# Nanobody variants against a Porphyromonas DUF4248 domain-containing protein

Target, the DUF4248 domain-containing protein from Porphyromonas: MLSTSDLRLLEEIKSWEPLKGDLSGIVPVKQVALQYYPDYHPQSASRALRMSIKSYPLLSHALSLVGWTSPKRNFTPRQTAVLAHYLGTP

Starting nanobody, numbered sequentially along the chain: EVQLLESGGGLVQPGGSLRLSCAASGFTFSKYDMSWVRQAPGKGPEWVSGIDYNGIIILYAASVKGRFTISRDNSKNTLYLQMNSLRAEDTAVYYCAREARNPRDRGENPRGQGTLVTVSS

A model of the two together, with the target as the first chain:
């Protein structure tokens, strides 16, 4: 059951901009992670991004509201908008 | 230079209350999500609560939900933690922390020197 604050957050997320360019559309976690960690190998970048999400409960919560959980290998545009809001654009 | 200064800790009996404050300087406070983290003797750091940059989205650890209230005043650059119904297991050094806006900096999230809360009969 969604709380009142969860409903407000979902409404705010509608206005957040997804990542652009090569990261537009449905995009692999590894591809997004390489933009945040450009000097890492792909597996290392993905692990680092997943750990950054896990260690930031507000981000993890917002991502879960829009359907992303740790096992998933791709982000949707709404999910990349959430990433950009909390972590900035790469 | 980023600075965070926690205050308001002390010795309190079980069932008591304390209000912690965190004074922030050296950055634009209203642009950052903030959190409280605590570290009990002999244990690792435990996230307690987080609050988004505009004070609307708030989360609590299950161990403190219903007893603690996080808040912030962006006009005073101050983060607060109201702690009610305190228990012995709440004894810890409490730190306020700024959440990083860049994932490469997450391991270096600034935090203060902490304020000691001791809950004892």
């Amino acid at each position: 059951m969604l709380s009142t604050s969860d409903l407000r957050l979902l409404e705010e997320i509608k206005s957040w901009e997804p990542l652009k360019g090569d990261l537009s559309g449905i995009v692999p976690v590894k591809q997004v992670a390489l933009q945040y960690y450009p000097d890492y190998h792909p597996q290392s970048a993905s692990r680092a991004l997943r750990m950054s999400i896990k260690s930031y409960p507000l981000l993890s919560h917002a991502l879960s509201l829009v359907g992303w959980t740790s096992p998933k290998r791709n982000f949707t545009p709404r999910q990349t908008a959430v990433l950009a809001h909390y972590l900035g654009t790469p | 230079e980023v600075q965070l200064l926690e205050s308001g800790g002390g010795l309190v009996q079980p069932g008591g209350s304390l209000r912690l404050s965190c004074a922030a300087s050296g950055f634009t406070f209203s642009k950052y999500d903030m959190s409280w983290v605590r570290q009990a003797p002999g244990k690792g750091p435990e996230w307690v609560s987080g609050i988004d940059y505009n004070g609307i989205i708030i989360l609590y650890a299950a161990s403190v939900k219903g007893r603690f209230t996080i808040s912030r005043d962006n006009s005073k650059n101050t983060l607060y933690l109201q702690m009610n119904s305190l228990r012995a297991e709440d004894t810890a050094v409490y730190y306020c922390a700024r959440e990083a806006r860049n994932p490469r900096d997450r391991g270096e999230n600034p935090r203060g020197q902490g304020t000691l809360v001791t809950v004892s009969s």

All structures and binding effects here were predicted from computer models, and none was measured.

## P103I

The calculation favored P103I, in the binder's CDR3, making this candidate the incumbent. Proline had rested against target Y36, Y37 and L87, with a backbone hydrogen bond to Y37. Isoleucine kept that packing, reached target S52 and bonded instead to L87, backbone to backbone. Binder R101 gained a similar bond to target G88, while binder R104 left Y37. Proline lacks a backbone NH and restricts loop shape, so replacing it may have let the main chains pair.

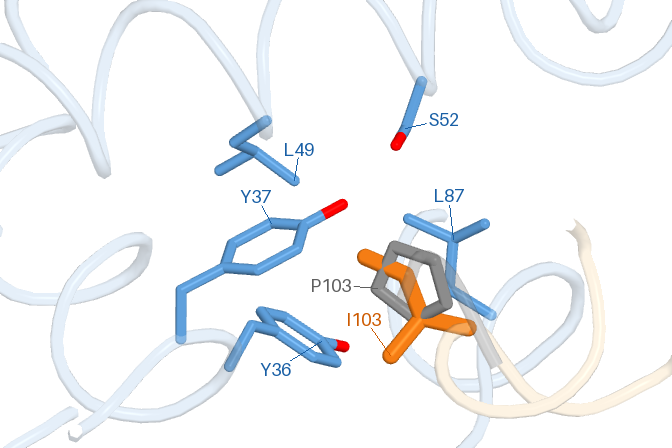
P103I beside target Y36, Y37, S52 and L87, with the old side chain gray, the new one orange and target residues blue. Only one of the repeated predictions is pictured each time, with dashes for its possible hydrogen bonds; the description keeps to bonds found in a majority of the models.

## R106M

R106M, also in CDR3, came out about level, and the incumbent stayed. Arginine had lain against target Y56 and hydrogen-bonded to the S55 backbone. Methionine gave up that bond but kept Y56 and added target S52 and L87. Nearby, binder A100 gained a backbone bond to Y56 and binder R101 lost its bond to G88. The gains and losses apparently balanced.

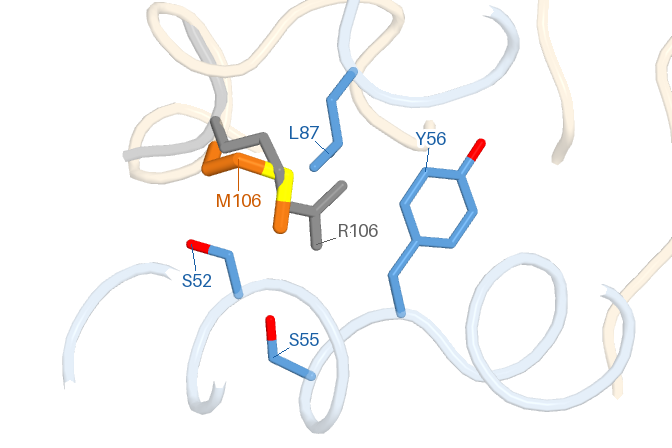
R106M with target S52, S55, Y56 and L87.

## I103H

The calculation had no real preference between I103H and the incumbent, so isoleucine remained. Histidine traded packing against target Y37, S52 and L87 for contact with P90 and a hydrogen bond to the Y36 backbone. Both residues packed against Y36 and paired with the L87 backbone, suggesting that these shared features mattered more than the exact side chain.

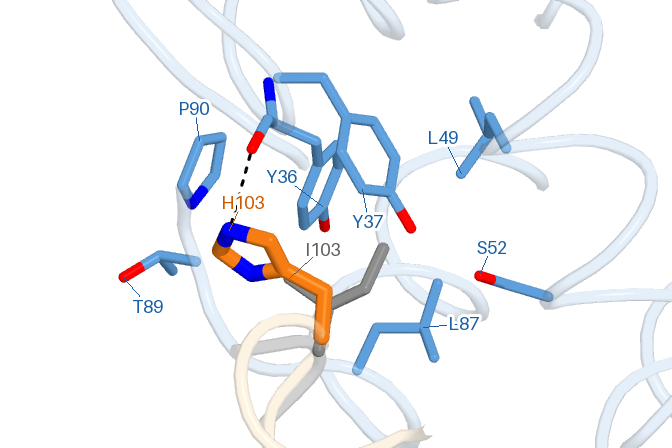
I103H among target Y36, Y37, L87 and P90.

## I56L

In CDR2, I56L was neither favored nor disfavored and was not kept. Leucine leaned on target R8 as isoleucine had, adding a backbone hydrogen bond to it. Binder I58 gained a backbone bond to target S5, while binder I57 shifted from target S5 and L58 to R8. This stretch seemed able to rearrange without much net effect.

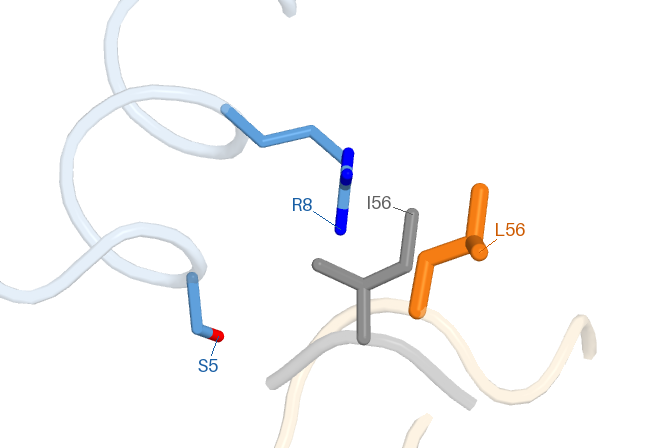
I56L next to target S5 and R8.

## L59S

L59S was strongly disfavored by the calculation. This CDR2 leucine had nestled against target P57, L58 and H61, and with serine the binder could not be placed reliably, leaving no new contacts to interpret. A small hydroxyl side chain probably could not replace the nonpolar cover that leucine gave this helical patch.

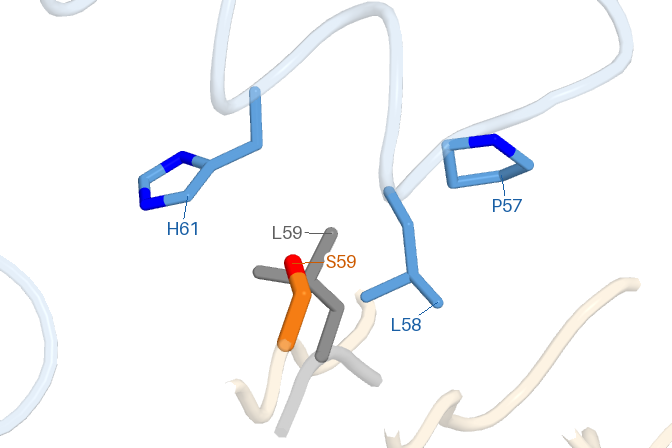
L59S with target P57, L58 and H61.

## R101Y

The calculation disfavored the CDR3 swap R101Y. With arginine, the backbone here had hydrogen-bonded to that of target G88, whereas tyrosine only grazed target Y86, L87 and G88. The aromatic ring found no substantial packing, and the lost bond may have added to the cost.

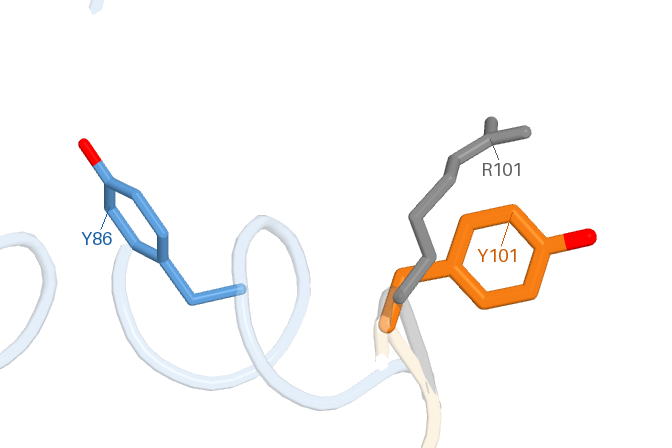
R101Y near target Y86.

## R106F

The R106F candidate was disfavored relative to the incumbent. Phenylalanine met target S52 but gave up arginine's bond to the S55 backbone and its packing against Y56. Binder R101 also lost its bond to target G88. Methionine had shed those same bonds without penalty, which points to Y56 as the likelier cause: a flexible chain may reach it where a rigid ring cannot.

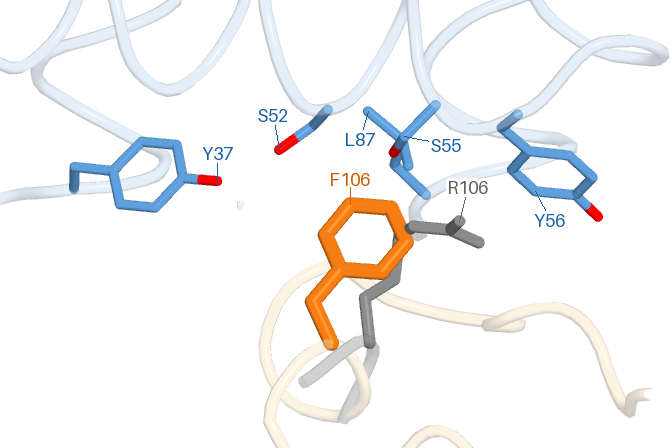
R106F among target Y37, S52, S55, Y56 and L87.

## I51R

I51R, in CDR2, was disfavored by the calculation. Old and new residues alike only brushed target L58, and neighboring binder residues actually gained packing, I56 with target L9 and E12 and I57 with target H61. The contacts did not explain the result. Position 51 commonly faces into a nanobody's own fold, where a charge could be hard to accommodate.

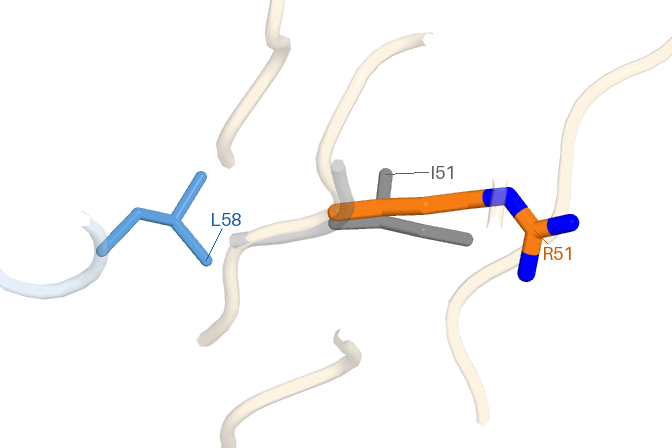
I51R near target L58.

## G50R

The calculation disfavored G50R by a wide margin. Glycine, at the start of CDR2, had sat just within reach of target L58, and the arginine candidate yielded no trustworthy arrangement of the complex. A long, charged side chain plausibly had no room so close to that hydrophobic surface.

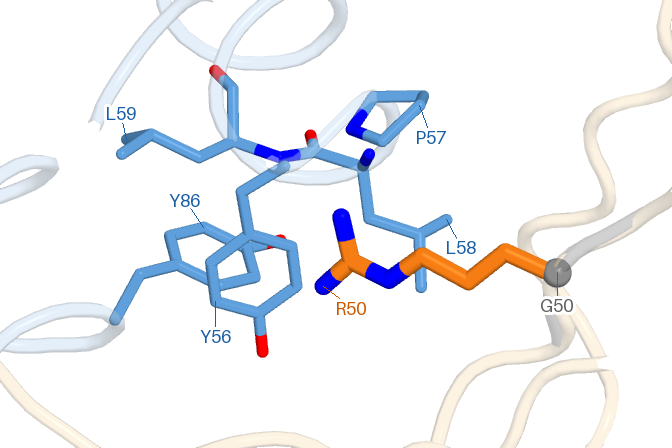
G50R laid onto the incumbent's pose, with target Y56, P57, L58, L59 and Y86.

## D52S

D52S was favored by the calculation and joined P103I in the incumbent. Both aspartate and serine at this CDR2 position made only marginal contact with target L58, and the sole change elsewhere was that binder I103 stopped packing against target S52. No new contact accounted for the gain. Removing a charge near a nonpolar patch might have lowered the cost of shedding water.

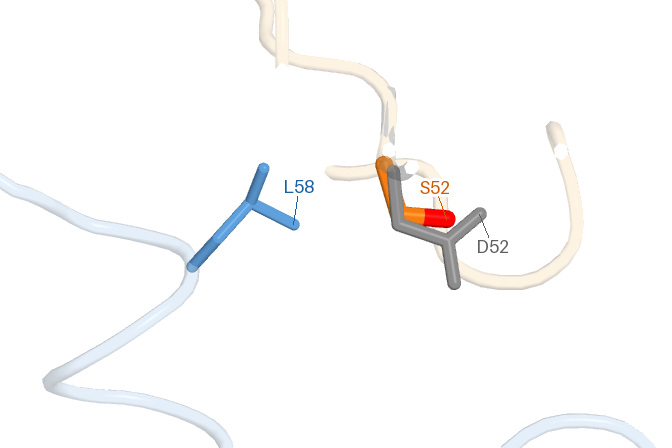
Binder swap D52S near target L58.

## I51L

I51L was disfavored against the updated incumbent. Leucine skimmed target L58 just as isoleucine had, but binder D33 lost its packing against target Y56 and binder R106 lost a hydrogen bond to target S55. Since even an isomer carried a penalty, isoleucine's shape may have helped support the binding loops from behind.

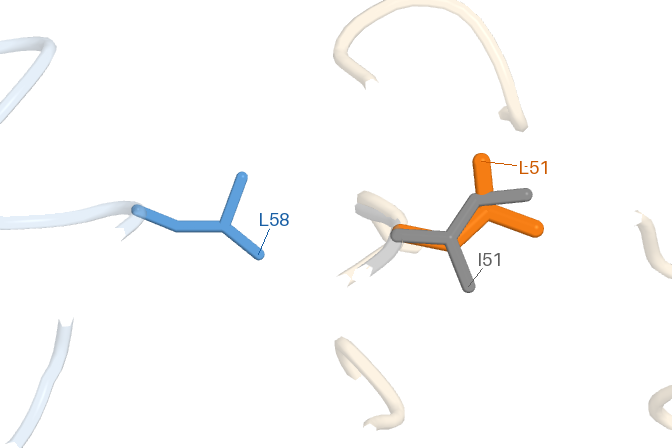
I51L alongside target L58.

## E99G

The calculation came down heavily against E99G in CDR3. Glutamate had pressed against target Y56, which glycine hardly reached, and a new backbone hydrogen bond from binder A100 to Y56 did not compensate. Glutamate's methylene groups can cover an aromatic ring, so the swap probably removed useful packing and may also have loosened the loop.

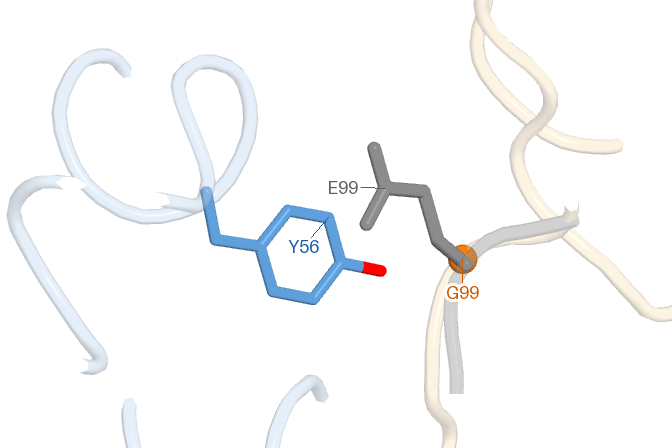
E99G beside target Y56.

## R106V

R106V was disfavored by the calculation. Valine touched target S52 in place of arginine's contacts with S55 and Y56. Binder D33 also stopped packing against Y56, although binder A100 gained a backbone bond to it. As with phenylalanine, the penalty coincided with position 106 leaving Y56, here presumably because valine was too short.

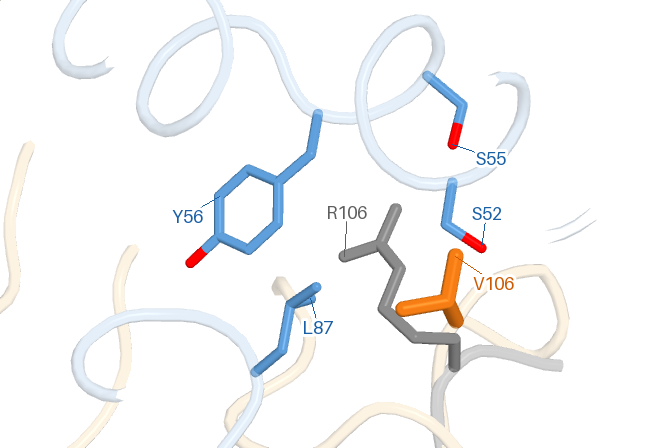
R106V with target S52, S55, Y56 and L87.

## R101I

The calculation favored the incumbent over R101I. In this comparison, arginine and isoleucine both lay at the fringe of target Y86, L87 and G88, so the contacts offered no explanation. With tyrosine also disfavored, arginine's charge or flexibility may have suited this edge better than a more hydrophobic group.

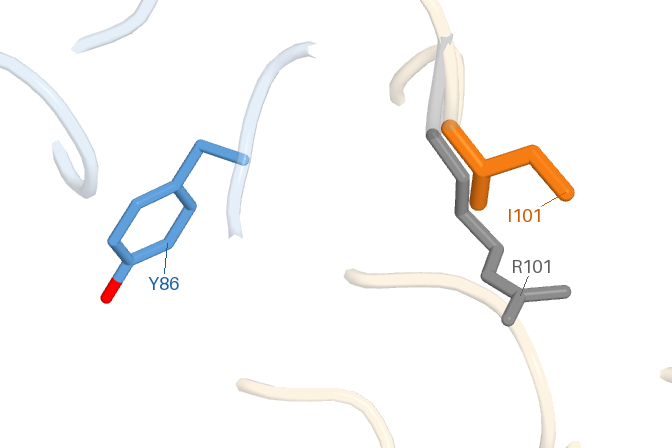
R101I near target Y86.

## I57T

I57T, in CDR2, was favored and was carried forward with D52S/P103I. Isoleucine had spanned target S5, L9 and L58, while threonine kept only L58, and binder D33 lost its packing against target Y56. Reduced contact hardly explained a better prediction. Possibly threonine's similar branching preserved the useful L58 contact while its hydroxyl suited a partly exposed site.

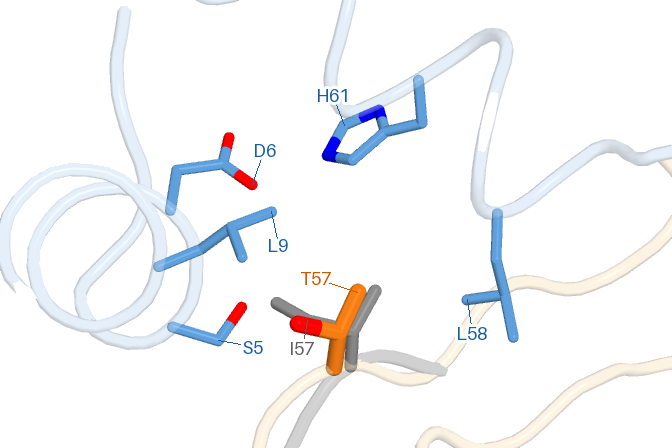
I57T among target S5, D6, L9, L58 and H61.

## G50A

G50A made little difference to the calculation, and glycine was retained. Alanine's methyl group turned a glancing approach to target L58 into real packing, without a predicted benefit. There appeared to be room for a very small side chain here, but little reward for adding one.

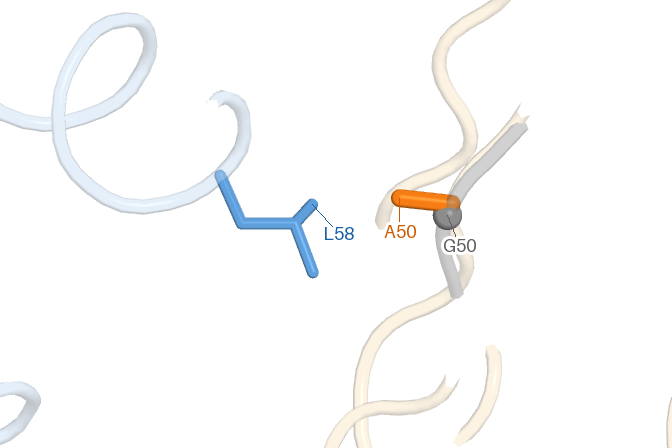
G50A beside target L58.

## I56G

I56G roughly tied with the incumbent and was not adopted. Glycine gave up isoleucine's packing against target R8 and only brushed S5. Binder N54 lost its hydrogen bond to target E12, while binder D33 regained packing against target Y56. Together with the leucine result, this suggested that the side chain at binder position 56 contributed little overall.

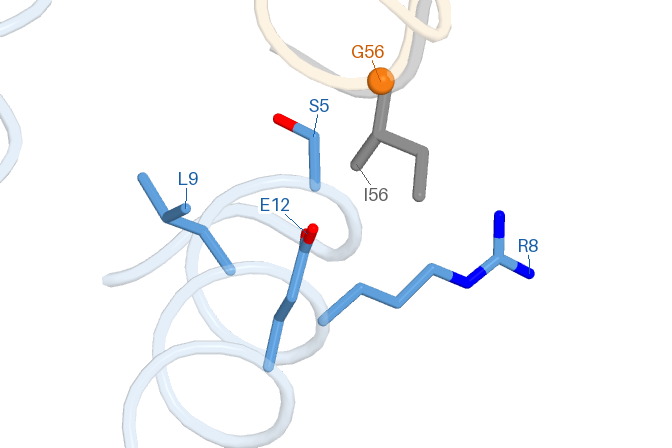
I56G with target S5, R8, L9 and E12.

## G50Y

G50Y was sharply disfavored by the calculation. Tyrosine packed against target Y56 and L58, where glycine had scarcely reached L58, so added contact did not mean a better fit. With alanine tolerated and arginine also heavily penalized, the likeliest reading was a size limit, with bulky residues crowding the surrounding interface.

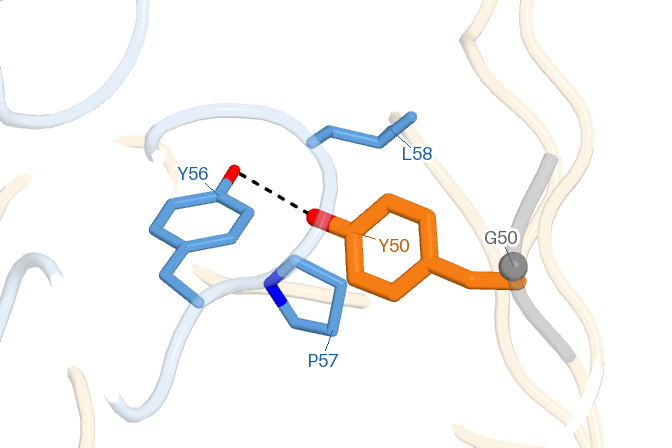
G50Y against target Y56, P57 and L58.

## D52S/I57T/P103I and what the target wants

The best candidate overall was D52S/I57T/P103I, which the calculation strongly favored over the start and whose interface was predicted with confidence.

Final nanobody: EVQLLESGGGLVQPGGSLRLSCAASGFTFSKYDMSWVRQAPGKGPEWVSGISYNGITILYAASVKGRFTISRDNSKNTLYLQMNSLRAEDTAVYYCAREARNIRDRGENPRGQGTLVTVSS

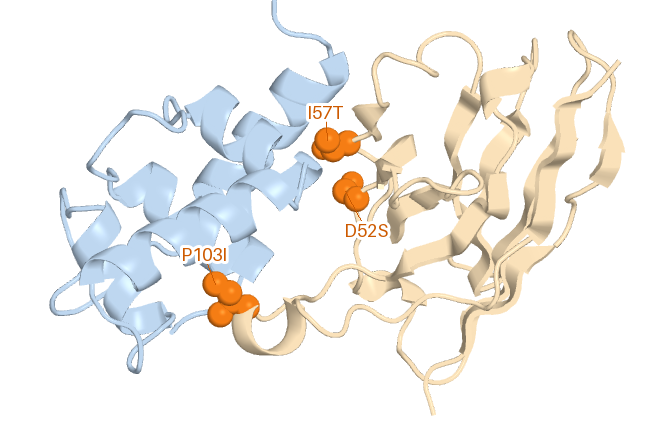
The final complex, with the target pale blue, the binder pale orange and the D52S/I57T/P103I side chains as orange spheres.

The predictions favored a binder built around target Y56, P57 and L58. Binder L59 supplied hydrophobic cover for P57, L58 and H61, with framework W47 also against P57. Target Y56 took a hydrogen bond from binder D33 and packing from E99 and R106. Position 106 seemed to need a long, flexible side chain, either arginine or methionine. D33 and W47 were never varied, so their importance rested on modelled contacts alone.

In CDR3, the predictions also favored backbone pairing with target L87 and G88, with isoleucine or histidine at binder position 103 and arginine at 101. In CDR2, they preferred glycine or alanine at 50, isoleucine at 51, and the small polar residues serine and threonine at 52 and 57, while position 56 was permissive.

The changes to avoid most, by these predictions, were bulk at binder position 50 and trimming the side chains of L59 or E99. Lesser penalties came with proline at 103, phenylalanine or valine at 106, and each replacement tried for I51 or R101.